Learning what a target favors, one substitution at a time

The target is a translational machinery protein from Betaproteobacteria, and the binder is a small protein of 93 residues. The sequence shown for the target may be one domain of a longer chain.

Target sequence: MSHYHCVVWIDHREAHVIHFKPDDAEESIIHPKSKHKAHLHHKEGVIGPGKTPPDDKYNQEVADAIKDAGEILIVGPSTAKLELFKYLQKHAPAIAARVVSVETVDHPTDGQLLKFARRHFEADDRMRPQT

Starting binder sequence: DEEDERSEYLREALRIAAKQLIRLLRKGGIDPDLIEAFQNAAASLSPESLEIIEELEREVKRRRASPSASPEEKFLYKRMLFQINVFRSIYNQ

The predicted pose of the binder on its target:
Amino acid sequence: MSHYHCVVWIDHREAHVIHFKPDDAEESIIHPKSKHKAHLHHKEGVIGPGKTPPDDKYNQEVADAIKDAGEILIVGPSTAKLELFKYLQKHAPAIAARVVSVETVDHPTDGQLLKFARRHFEADDRMRPQT
Amino acid sequence: DEEDERSEYLREALRIAAKQLIRLLRKGGIDPDLIEAFQNAAASLSPESLEIIEELEREVKRRRASPSASPEEKFLYKRMLFQINVFRSIYNQ
Repeated sequence: MSHYHCVVWIDHREAHVIHFKPDDAEESIIHPKSKHKAHLHHKEGVIGPGKTPPDDKYNQEVADAIKDAGEILIVGPSTAKLELFKYLQKHAPAIAARVVSVETVDHPTDGQLLKFARRHFEADDRMRPQT
Repeated sequence: DEEDERSEYLREALRIAAKQLIRLLRKGGIDPDLIEAFQNAAASLSPESLEIIEELEREVKRRRASPSASPEEKFLYKRMLFQINVFRSIYNQ
């Protein structure tokens, strides 16, 4: 495991995963593998306003991407971050145990996302012993 | 066996969550007797660990609400409360 910290920015269209250490970072983007481009044309009348059923395959792909991280920060603009965290608690509890926070962050660039995550973990690291 | 693997995975997750919480609580100067009680109960994954978690949660919330708590302390208390919720959530599965 070459990177200990990880941040995930997630919405219903994509997830940005950055694994990082003090002087290095590696990023990837995960998209839902939806067979339903008609999902973009789907009427929301059957599903309540602002709700889309959780995409377990999407959430599992994100889980696979972050499974080796020591500490994980999950962020996003809306409900997808909560859906991912709930998925992890149920299906990947050892990963969920490594999540340090779930926070609201609106549409950052990857550079802004990395900077946010570095500040978050630097504040955390200053307040606990390092070995 | 899938049931055995899931059960062992859950036990591993609880050990990780407990370890993370204990580290935070010690760093935050939470009552060491209460931390030791949690550590002992969590080592065997005893139901007592949930009762102790309730007491830890009350104490951390009280400290977080204090006007004398620094921003750094409030950040740490927020982390503790998050980790308490993670432990409880995994335990109750």

Every structure and every outcome below is computed, not measured: no experiment has tested any of these effects. "The template" means the best design so far, and each new design is compared with it.

Q: On the binder's last helix, Phe82 to Leu trims a large aromatic side chain that lies against target residues Phe85, Val99, Val100, Ser101 and Val102. Tyr91 to Ala, further along the same helix, changes a residue with no steady target contact. How does the pair fare?

A: It is predicted to be tolerated, ranking level with the template, which stays as it is. Leu82 keeps Phe85, Val100 and Ser101 but gives up Val99 and Val102. Leucine is smaller yet still nonpolar, which probably lets it serve this greasy patch adequately. Elsewhere, binder Lys78 gains a salt bridge with target Glu103, while Ser89 loses its hydrogen bond to target Gln89.

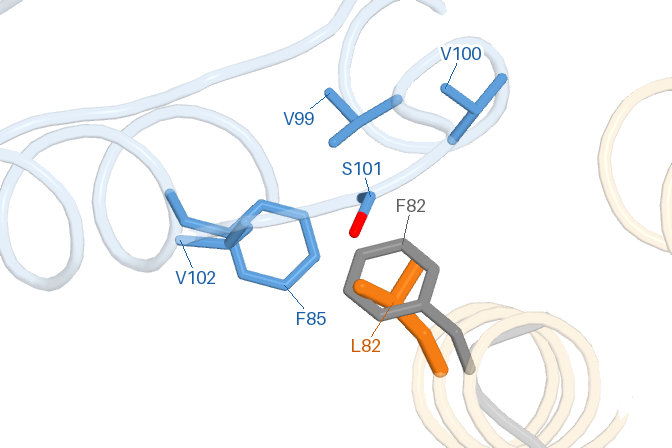
Close-up of Phe82 to Leu, with the old side chain in gray, the new one in orange and target residues Phe85, Val99, Val100, Ser101 and Val102 in blue. In every panel, a dashed line is a polar contact in that particular model; the text counts only contacts that most of the models share.

Q: Ala17, on the first helix, grazes target Ala97. Gln83, on the last helix, lightly touches target Ala97 and Val99. What happens with Ala17 to Leu and Gln83 to Met together?

A: This design underperforms the template by a wide margin in silico, so the template is kept. Leu17 does gain firmer contact with Ala97, but Met83 has no steady contact, Ile16 loses target Arg98 and Phe75 loses target Met127. Added bulk at position 17 may disturb its neighbors, though the pair cannot show which substitution matters more.

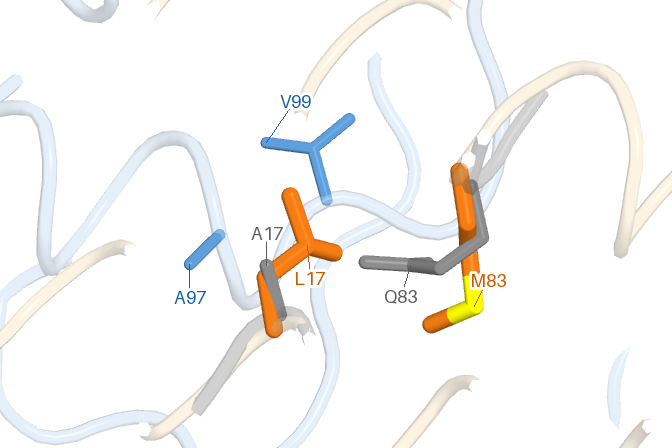
Close-up of Ala17 to Leu and Gln83 to Met, with target residues Ala97 and Val99.

Q: Three substitutions now fall on the last helix. Glu72 to Met changes a residue resting on target Met127, Val86 to Ile enlarges one that brushes Phe85, Ala96 and Ala97, and Ile90 to Glu puts a charge where a nonpolar side chain meets Pro93 and Ala97. Does the template survive the challenge?

A: It does, because the new design ranks far worse. The model gives no reliable placement for the altered binder, so its new contacts cannot be read. A charged Glu90 facing Pro93 and Ala97 is a plausible contributor, but the three changes are not separated.

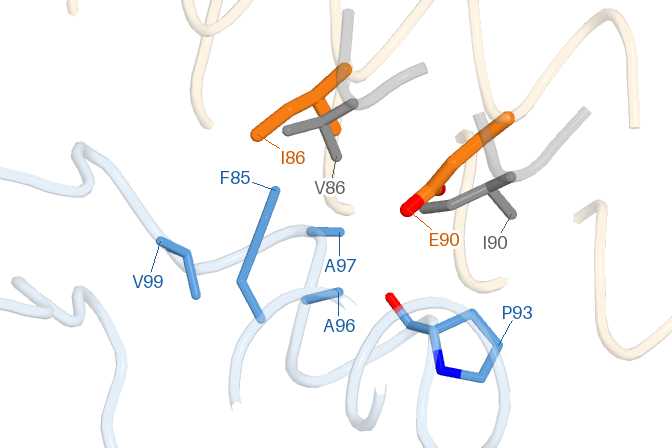
Close-up of Val86 to Ile and Ile90 to Glu, with target residues Phe85, Pro93, Ala96, Ala97 and Val99.

Q: Leu10 to Ala shortens a first-helix side chain that sits against target Pro93. Glu72 to Asp keeps the negative charge on the last helix but shortens its reach. Is the combination better or worse?

A: Neither, to any clear degree: it performs about as well as the template, which is retained. Ala10 no longer holds Pro93, while Asp72 exchanges its contact with Met127 for a salt bridge with target Arg126, a sensible pairing of opposite charges. Phe75 loses Met127, and neighboring Glu73 picks it up.

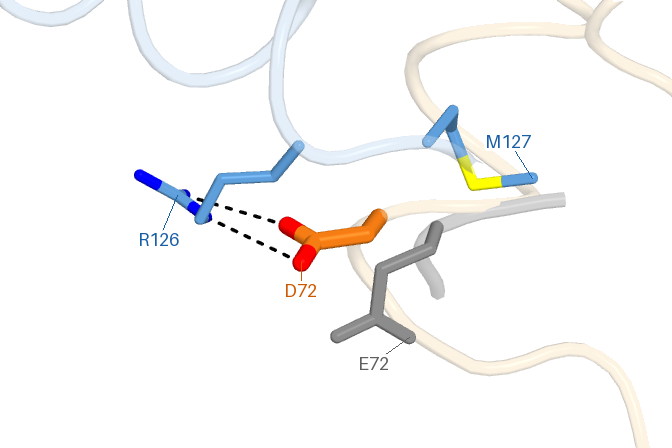
Close-up of Glu72 to Asp, with target residues Arg126 and Met127.

Q: On the first helix, Ala13 to Gly removes a small side chain lying against target Pro93 and Ala94, and Ile16 to Met swaps one nonpolar residue for another beside Ala94, Ala97 and Arg98. On the last helix, Glu72 to Asn removes a charge near Met127. What do the three do together?

A: They are predicted to be advantageous, and this design becomes the new template. The contacts do not explain why. Met16 keeps all three of its partners, but Gly13 and Asn72 make only light contact, Tyr9 loses Ala92 and Ala94, and Leu10 loses its firm hold on Pro93. The gain belongs to the trio, not to any one member.

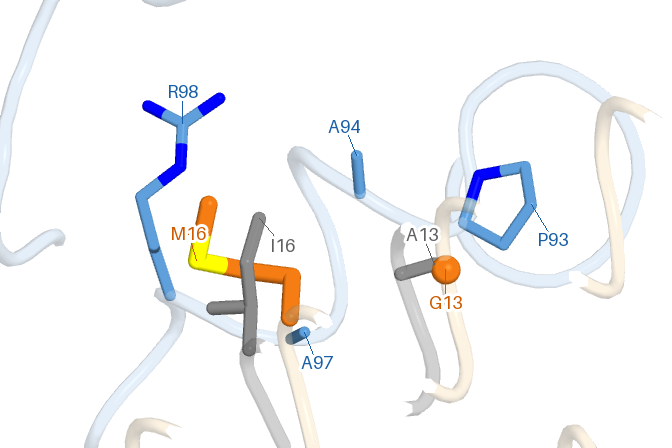
Close-up of Ala13 to Gly and Ile16 to Met, with target residues Pro93, Ala94, Ala97 and Arg98.

Q: Met16 to Gln introduces a polar side chain beside Ala94, Ala97 and Arg98. Lys27 to Asp, at the far end of the first helix, reverses a charge next to target Met127. How does the new template compare?

A: The template ranks better; this design underperforms it and is set aside. Gln16 holds on to Ala94 only, and Asp27 loses Met127, making just a light touch on Arg128. Polar glutamine is probably a poorer match for the two alanines, but position 27 changed as well, so the blame is shared.

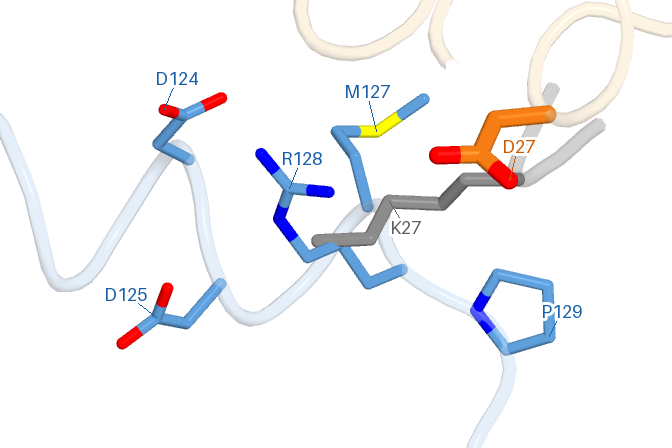
Close-up of Lys27 to Asp, with target residues Asp124, Asp125, Met127, Arg128 and Pro129.

Q: Leu10 to Arg places a long charged side chain near target Pro93. Phe75 to His puts a smaller, more polar ring among His120, Ala123 and Asp124. Can the template absorb both?

A: Yes, the pair is predicted to be tolerated, with no real change in rank and no change of template. Arg10 touches Pro93 as lightly as Leu10 did. His75 keeps His120 and Ala123 but drops Asp124, and its remaining aromatic character may be enough here.

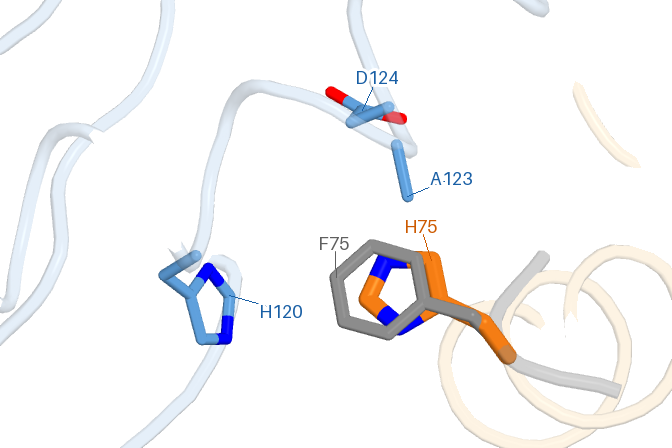
Close-up of Phe75 to His, with target residues His120, Ala123 and Asp124.

Q: Met16 to Ile restores the starting residue at that position. One turn along the first helix, Gln20 to Arg replaces a neutral side chain that hydrogen-bonds to the backbone of target Gly70 and lies on Arg98. What does the pair bring?

A: It outperforms the template in silico and replaces it. Ile16 keeps the same three partners as Met16. Arg20 forms a salt bridge with target Glu71, stays against Arg98 and hydrogen-bonds to the backbone of Ala97 instead of Gly70. The new pairing of opposite charges is a likely source of the gain, though position 16 changed too.

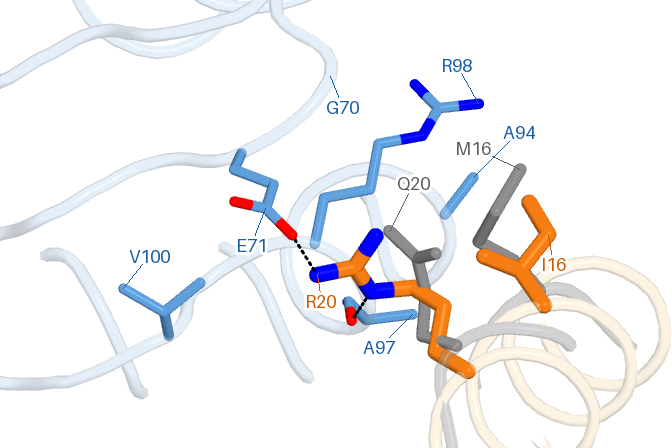
Close-up of Met16 to Ile and Gln20 to Arg, with target residues Gly70, Glu71, Ala94, Ala97, Arg98 and Val100.

Q: On the last helix, Gln83 hydrogen-bonds to the backbone of target Ala97, and Ile90 lies against Pro93 and Ala97. What follows from Gln83 to Arg with Ile90 to Pro?

A: A severe loss: the design ranks far worse, and the template stands. No dependable modelled pose is available, so the fate of the contacts is unknown. Proline generally fits poorly within a helix, which may contribute, but Arg83 cannot be excluded.

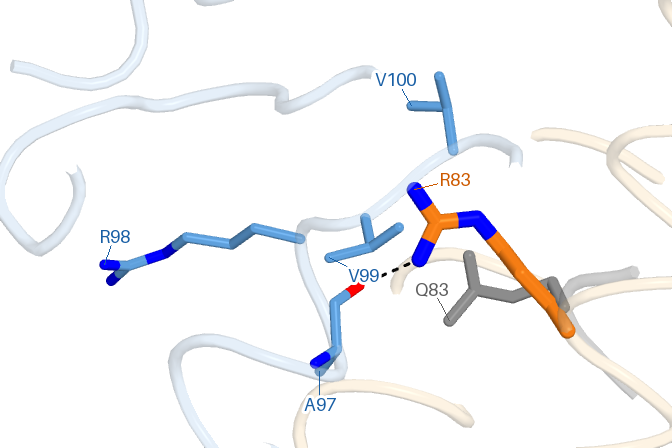
Close-up of Gln83 to Arg, with target residues Ala97, Arg98, Val99 and Val100.

Q: Gly13 to Asp adds a charge near Pro93, Ala94 and Ala97. Arg20 to Lys keeps the positive charge facing Glu71, and Ile90 to Tyr brings a bulky aromatic to Pro93 and Ala97. Is this trio an improvement?

A: No, it is predicted to be strongly damaging, and the template is unchanged. The model does not settle on a trustworthy arrangement, so one cannot tell whether Lys20 still reaches Glu71. Tyrosine's extra size at position 90 could be a problem, but three simultaneous changes leave the cause open.

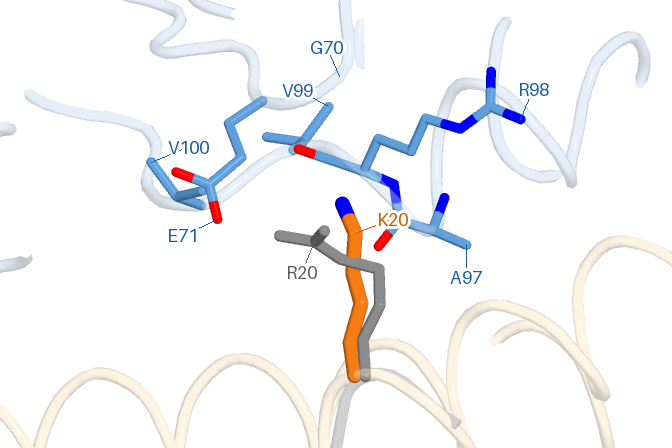
Close-up of Arg20 to Lys, the variant laid onto the earlier design's pose, with target residues Gly70, Glu71, Ala97, Arg98, Val99 and Val100.

Q: Tyr9 to Trp enlarges an aromatic on target Pro93, Ile16 to Met returns to a residue seen earlier, and Phe75 to Tyr adds a hydroxyl to the ring among His120, Ala123, Asp124 and Met127. Where does the design land?

A: Below the template, which it underperforms, so nothing is carried forward. Trp9 still meets Pro93, but Met16 keeps only Ala97, and Tyr75 loses His120 and Met127. Contacts made by Leu10, Lys27 and Ile90 thin out as well. The more polar ring may suit Met127 less, but the trio does not isolate it.

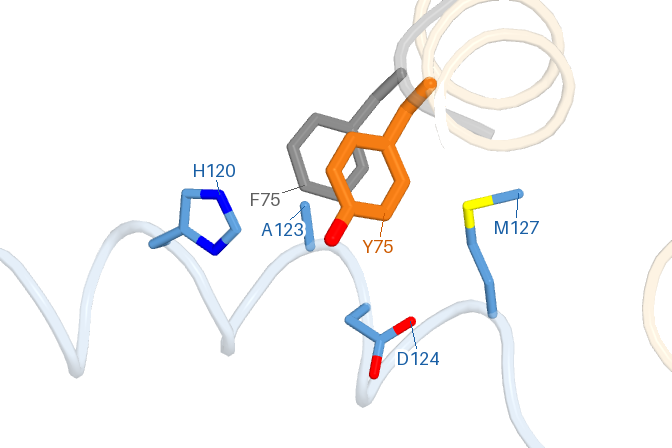
Close-up of Phe75 to Tyr, with target residues His120, Ala123, Asp124 and Met127.

Q: Leu76 to Ile reshapes a nonpolar contact with target Met127. Arg79 to Ile, also on the last helix, replaces a residue that lies on Val100 and forms a salt bridge with Asp124. What is the result?

A: The design ranks far worse than the template, which remains in place. Ile76 still meets Met127, whereas Ile79 has no charge to pair with Asp124 and only grazes Val100, Ser101 and His120. Losing that salt bridge is the likeliest reason, although Phe75, Ile90 and Gln93 each lose a contact too.

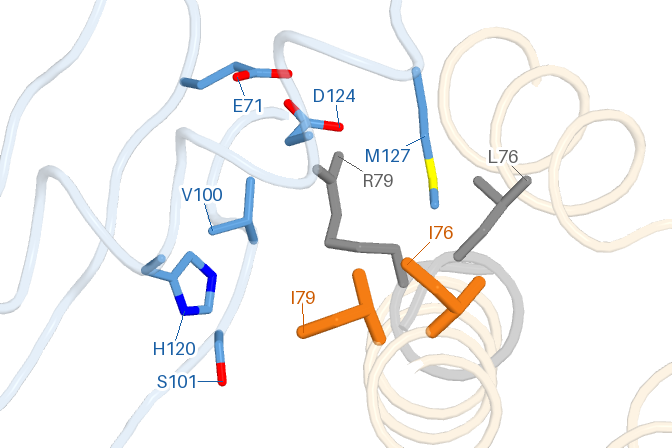
Close-up of Leu76 to Ile and Arg79 to Ile, with target residues Glu71, Val100, Ser101, His120, Asp124 and Met127.

Q: Near the end of the first helix, Arg26 to Lys alters a residue with no steady target contact. Lys27 to Ser cuts back one that lies on Met127, Arg128 and Pro129 and hydrogen-bonds to the backbone of Met127. How much does this cost?

A: Next to nothing: the design is predicted to be tolerated, and the template stays. Ser27 only grazes Met127, and Phe75 loses Met127 as well. The prediction evidently does not lean heavily on the contacts of Lys27.

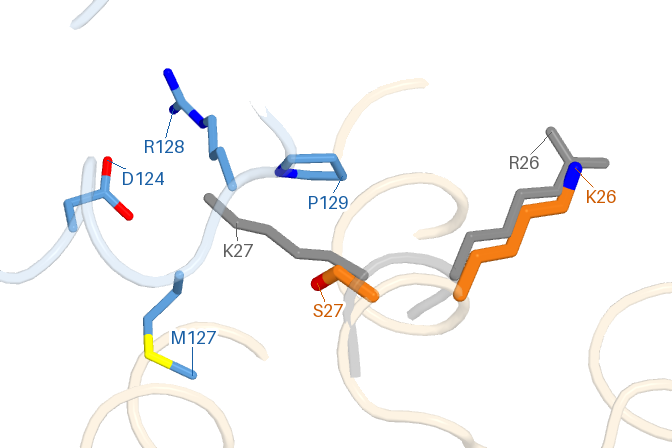
Close-up of Arg26 to Lys and Lys27 to Ser, with target residues Asp124, Met127, Arg128 and Pro129.

Q: Lys27 to Ile tries a nonpolar side chain at the same site, alongside Glu73 to Asp, a like-charged swap on the last helix away from any steady target contact. Does the ranking move?

A: Hardly; the design matches the template without displacing it. Ile27 keeps Met127 but loses Arg128, Pro129 and the hydrogen bond. Binder Arg23 now sits near target Arg128, a pairing of like charges that would not be expected to help, yet the overall prediction holds steady.

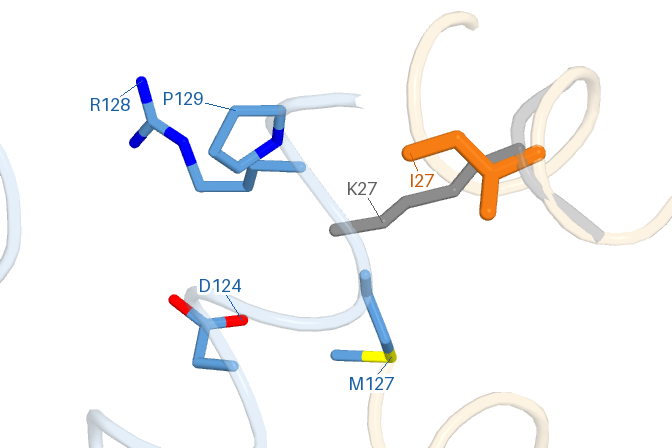
Close-up of Lys27 to Ile, with target residues Asp124, Met127, Arg128 and Pro129.

Q: Glu73 to Thr removes a charge that has no steady partner on the target. Gln93 to His changes the binder's final residue, which lies against target Gln89 and Lys90. What does the model make of them?

A: It places the design below the template, which is kept. His93 loses both partners, and Lys27 no longer meets Arg128. The lost contacts at position 93 are a reasonable suspect, but Thr73 may also play a part.

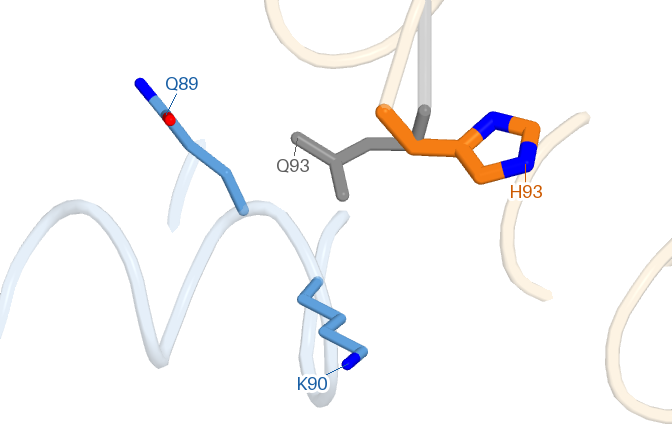
Close-up of Gln93 to His, with target residues Gln89 and Lys90.

Q: Gly28 to His adds a side chain at the end of the first helix, where there was no steady contact. Leu76 to Ile appears again, this time without a change at Arg79. What now?

A: The pair is predicted to be neutral, and the template holds its place. His28 gains contact with Met127 and a hydrogen bond to its backbone, but no advantage shows. Ile76 still meets Met127, suggesting that the earlier heavy loss owed more to Arg79 to Ile than to this substitution.

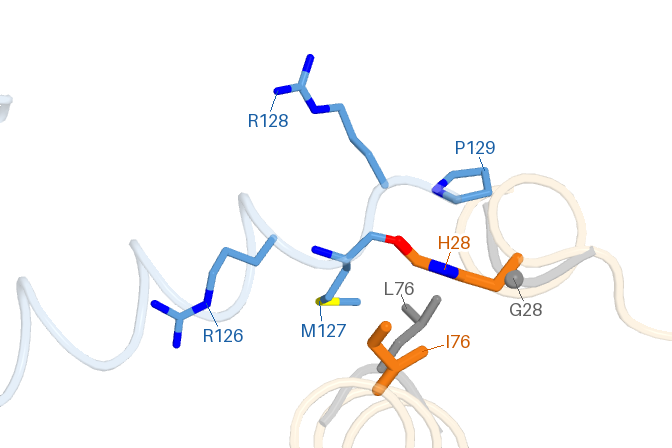
Close-up of Gly28 to His and Leu76 to Ile, with target residues Arg126, Met127, Arg128 and Pro129.

Q: Phe75 to Gly removes an entire aromatic side chain, Gln83 to Asn shortens an amide near Ala97, and Ile90 to Met offers a flexible nonpolar alternative beside Pro93 and Ala97. Can the last helix take all three?

A: The prediction says no: the design ranks far worse, and the template continues. Its pose is too uncertain to interpret. Glycine cannot replace what a phenylalanine ring fills, which may matter, but the separate effects of Asn83 and Met90 remain unknown.

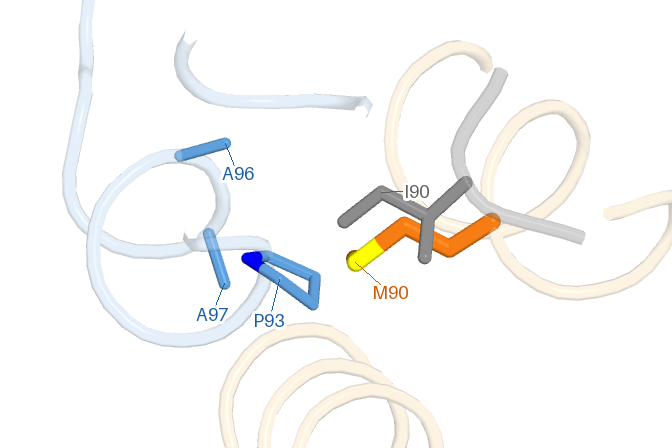
Close-up of Ile90 to Met, with target residues Pro93, Ala96 and Ala97.

Q: Leu10 to Met changes one nonpolar side chain for another near Pro93, and Ala17 to Leu returns in the current template. How does this first-helix pair rank?

A: Far worse, leaving the template untouched. Met10 merely grazes Pro93, while Leu17 again gains Ala97. Arg20 loses Arg98, Lys27 loses Arg128 and Phe75 loses Met127. Since Ala and Arg at position 10 were tolerated in earlier pairs, the larger residue at 17 is the stronger suspect.

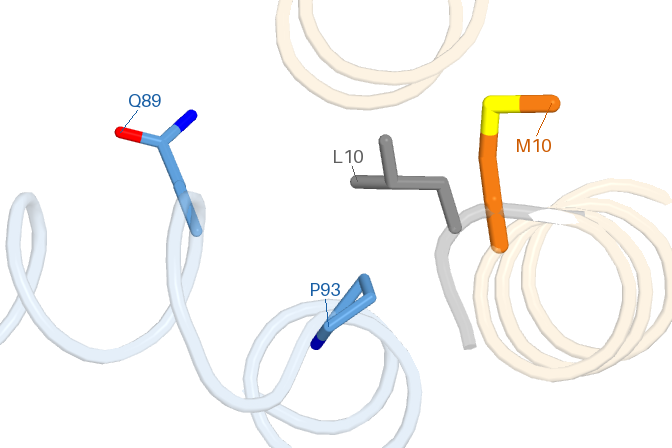
Close-up of Leu10 to Met, with target residues Gln89 and Pro93.

Q: Ala17 to Phe puts a large ring close to Ala97. Arg20 to Trp replaces the charged partner of Glu71 with a bulky aromatic. What does the model predict?

A: A heavy penalty: the design underperforms by a wide margin, and the template is retained. No pose is reliable enough to show the new contacts. Tryptophan cannot form the salt bridge to Glu71, and Phe17 adds considerable bulk, so either could contribute.

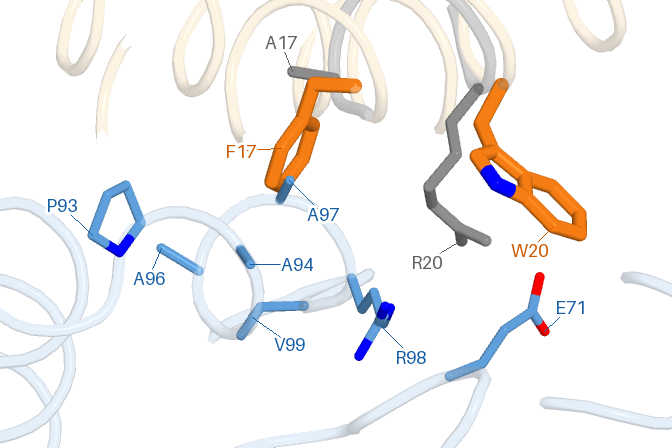
Close-up of Ala17 to Phe and Arg20 to Trp, the variant laid onto the earlier design's pose, with target residues Glu71, Pro93, Ala94, Ala96, Ala97, Arg98 and Val99.

The best design overall is therefore the template that arose with Arg20. It differs from the start by Ala13 to Gly, Gln20 to Arg and Glu72 to Asn, and it ranks far better than the start in silico.

Final binder sequence: DEEDERSEYLREGLRIAAKRLIRLLRKGGIDPDLIEAFQNAAASLSPESLEIIEELEREVKRRRASPSASPNEKFLYKRMLFQINVFRSIYNQ

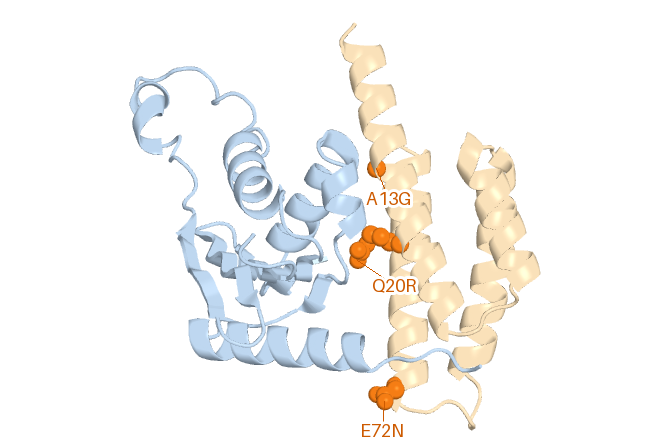
The whole final complex, with the target in pale blue, the binder in pale orange and the side chains that differ from the start as orange spheres.

What does this target want from a binder? The predictions favor two helices with distinct jobs. On the first, position 16 suits a nonpolar side chain, Ile or Met, against Ala94 and Ala97. Position 17 seems to need something small, since every design with Leu or Phe there ranks far worse. Position 20 favors Arg, which pairs with Glu71. Tyr9 and Leu10 lie on Pro93, but position 10 is forgiving, and so is 27, where Ser and Ile are tolerated.

On the last helix, the predictions favor keeping Ile90 against Pro93 and Ala97: Glu, Pro, Tyr and Met all appear in designs that rank far worse, though never alone. Gln83 also looks worth keeping, with the same caution. Arg79 suits Asp124 and Val100. An aromatic fits position 75, where His is tolerated, and a large nonpolar residue fits 82, where Leu also serves. Either Leu or Ile can meet Met127 from position 76. At the chain's end, Gln93 is the safer choice over His.

What to avoid, on these predictions, is bulk at 17, loss of the positive charge at 79, and casual changes at 83 or 90. Most substitutions were tested in company, so these are leads to test singly, not settled rules.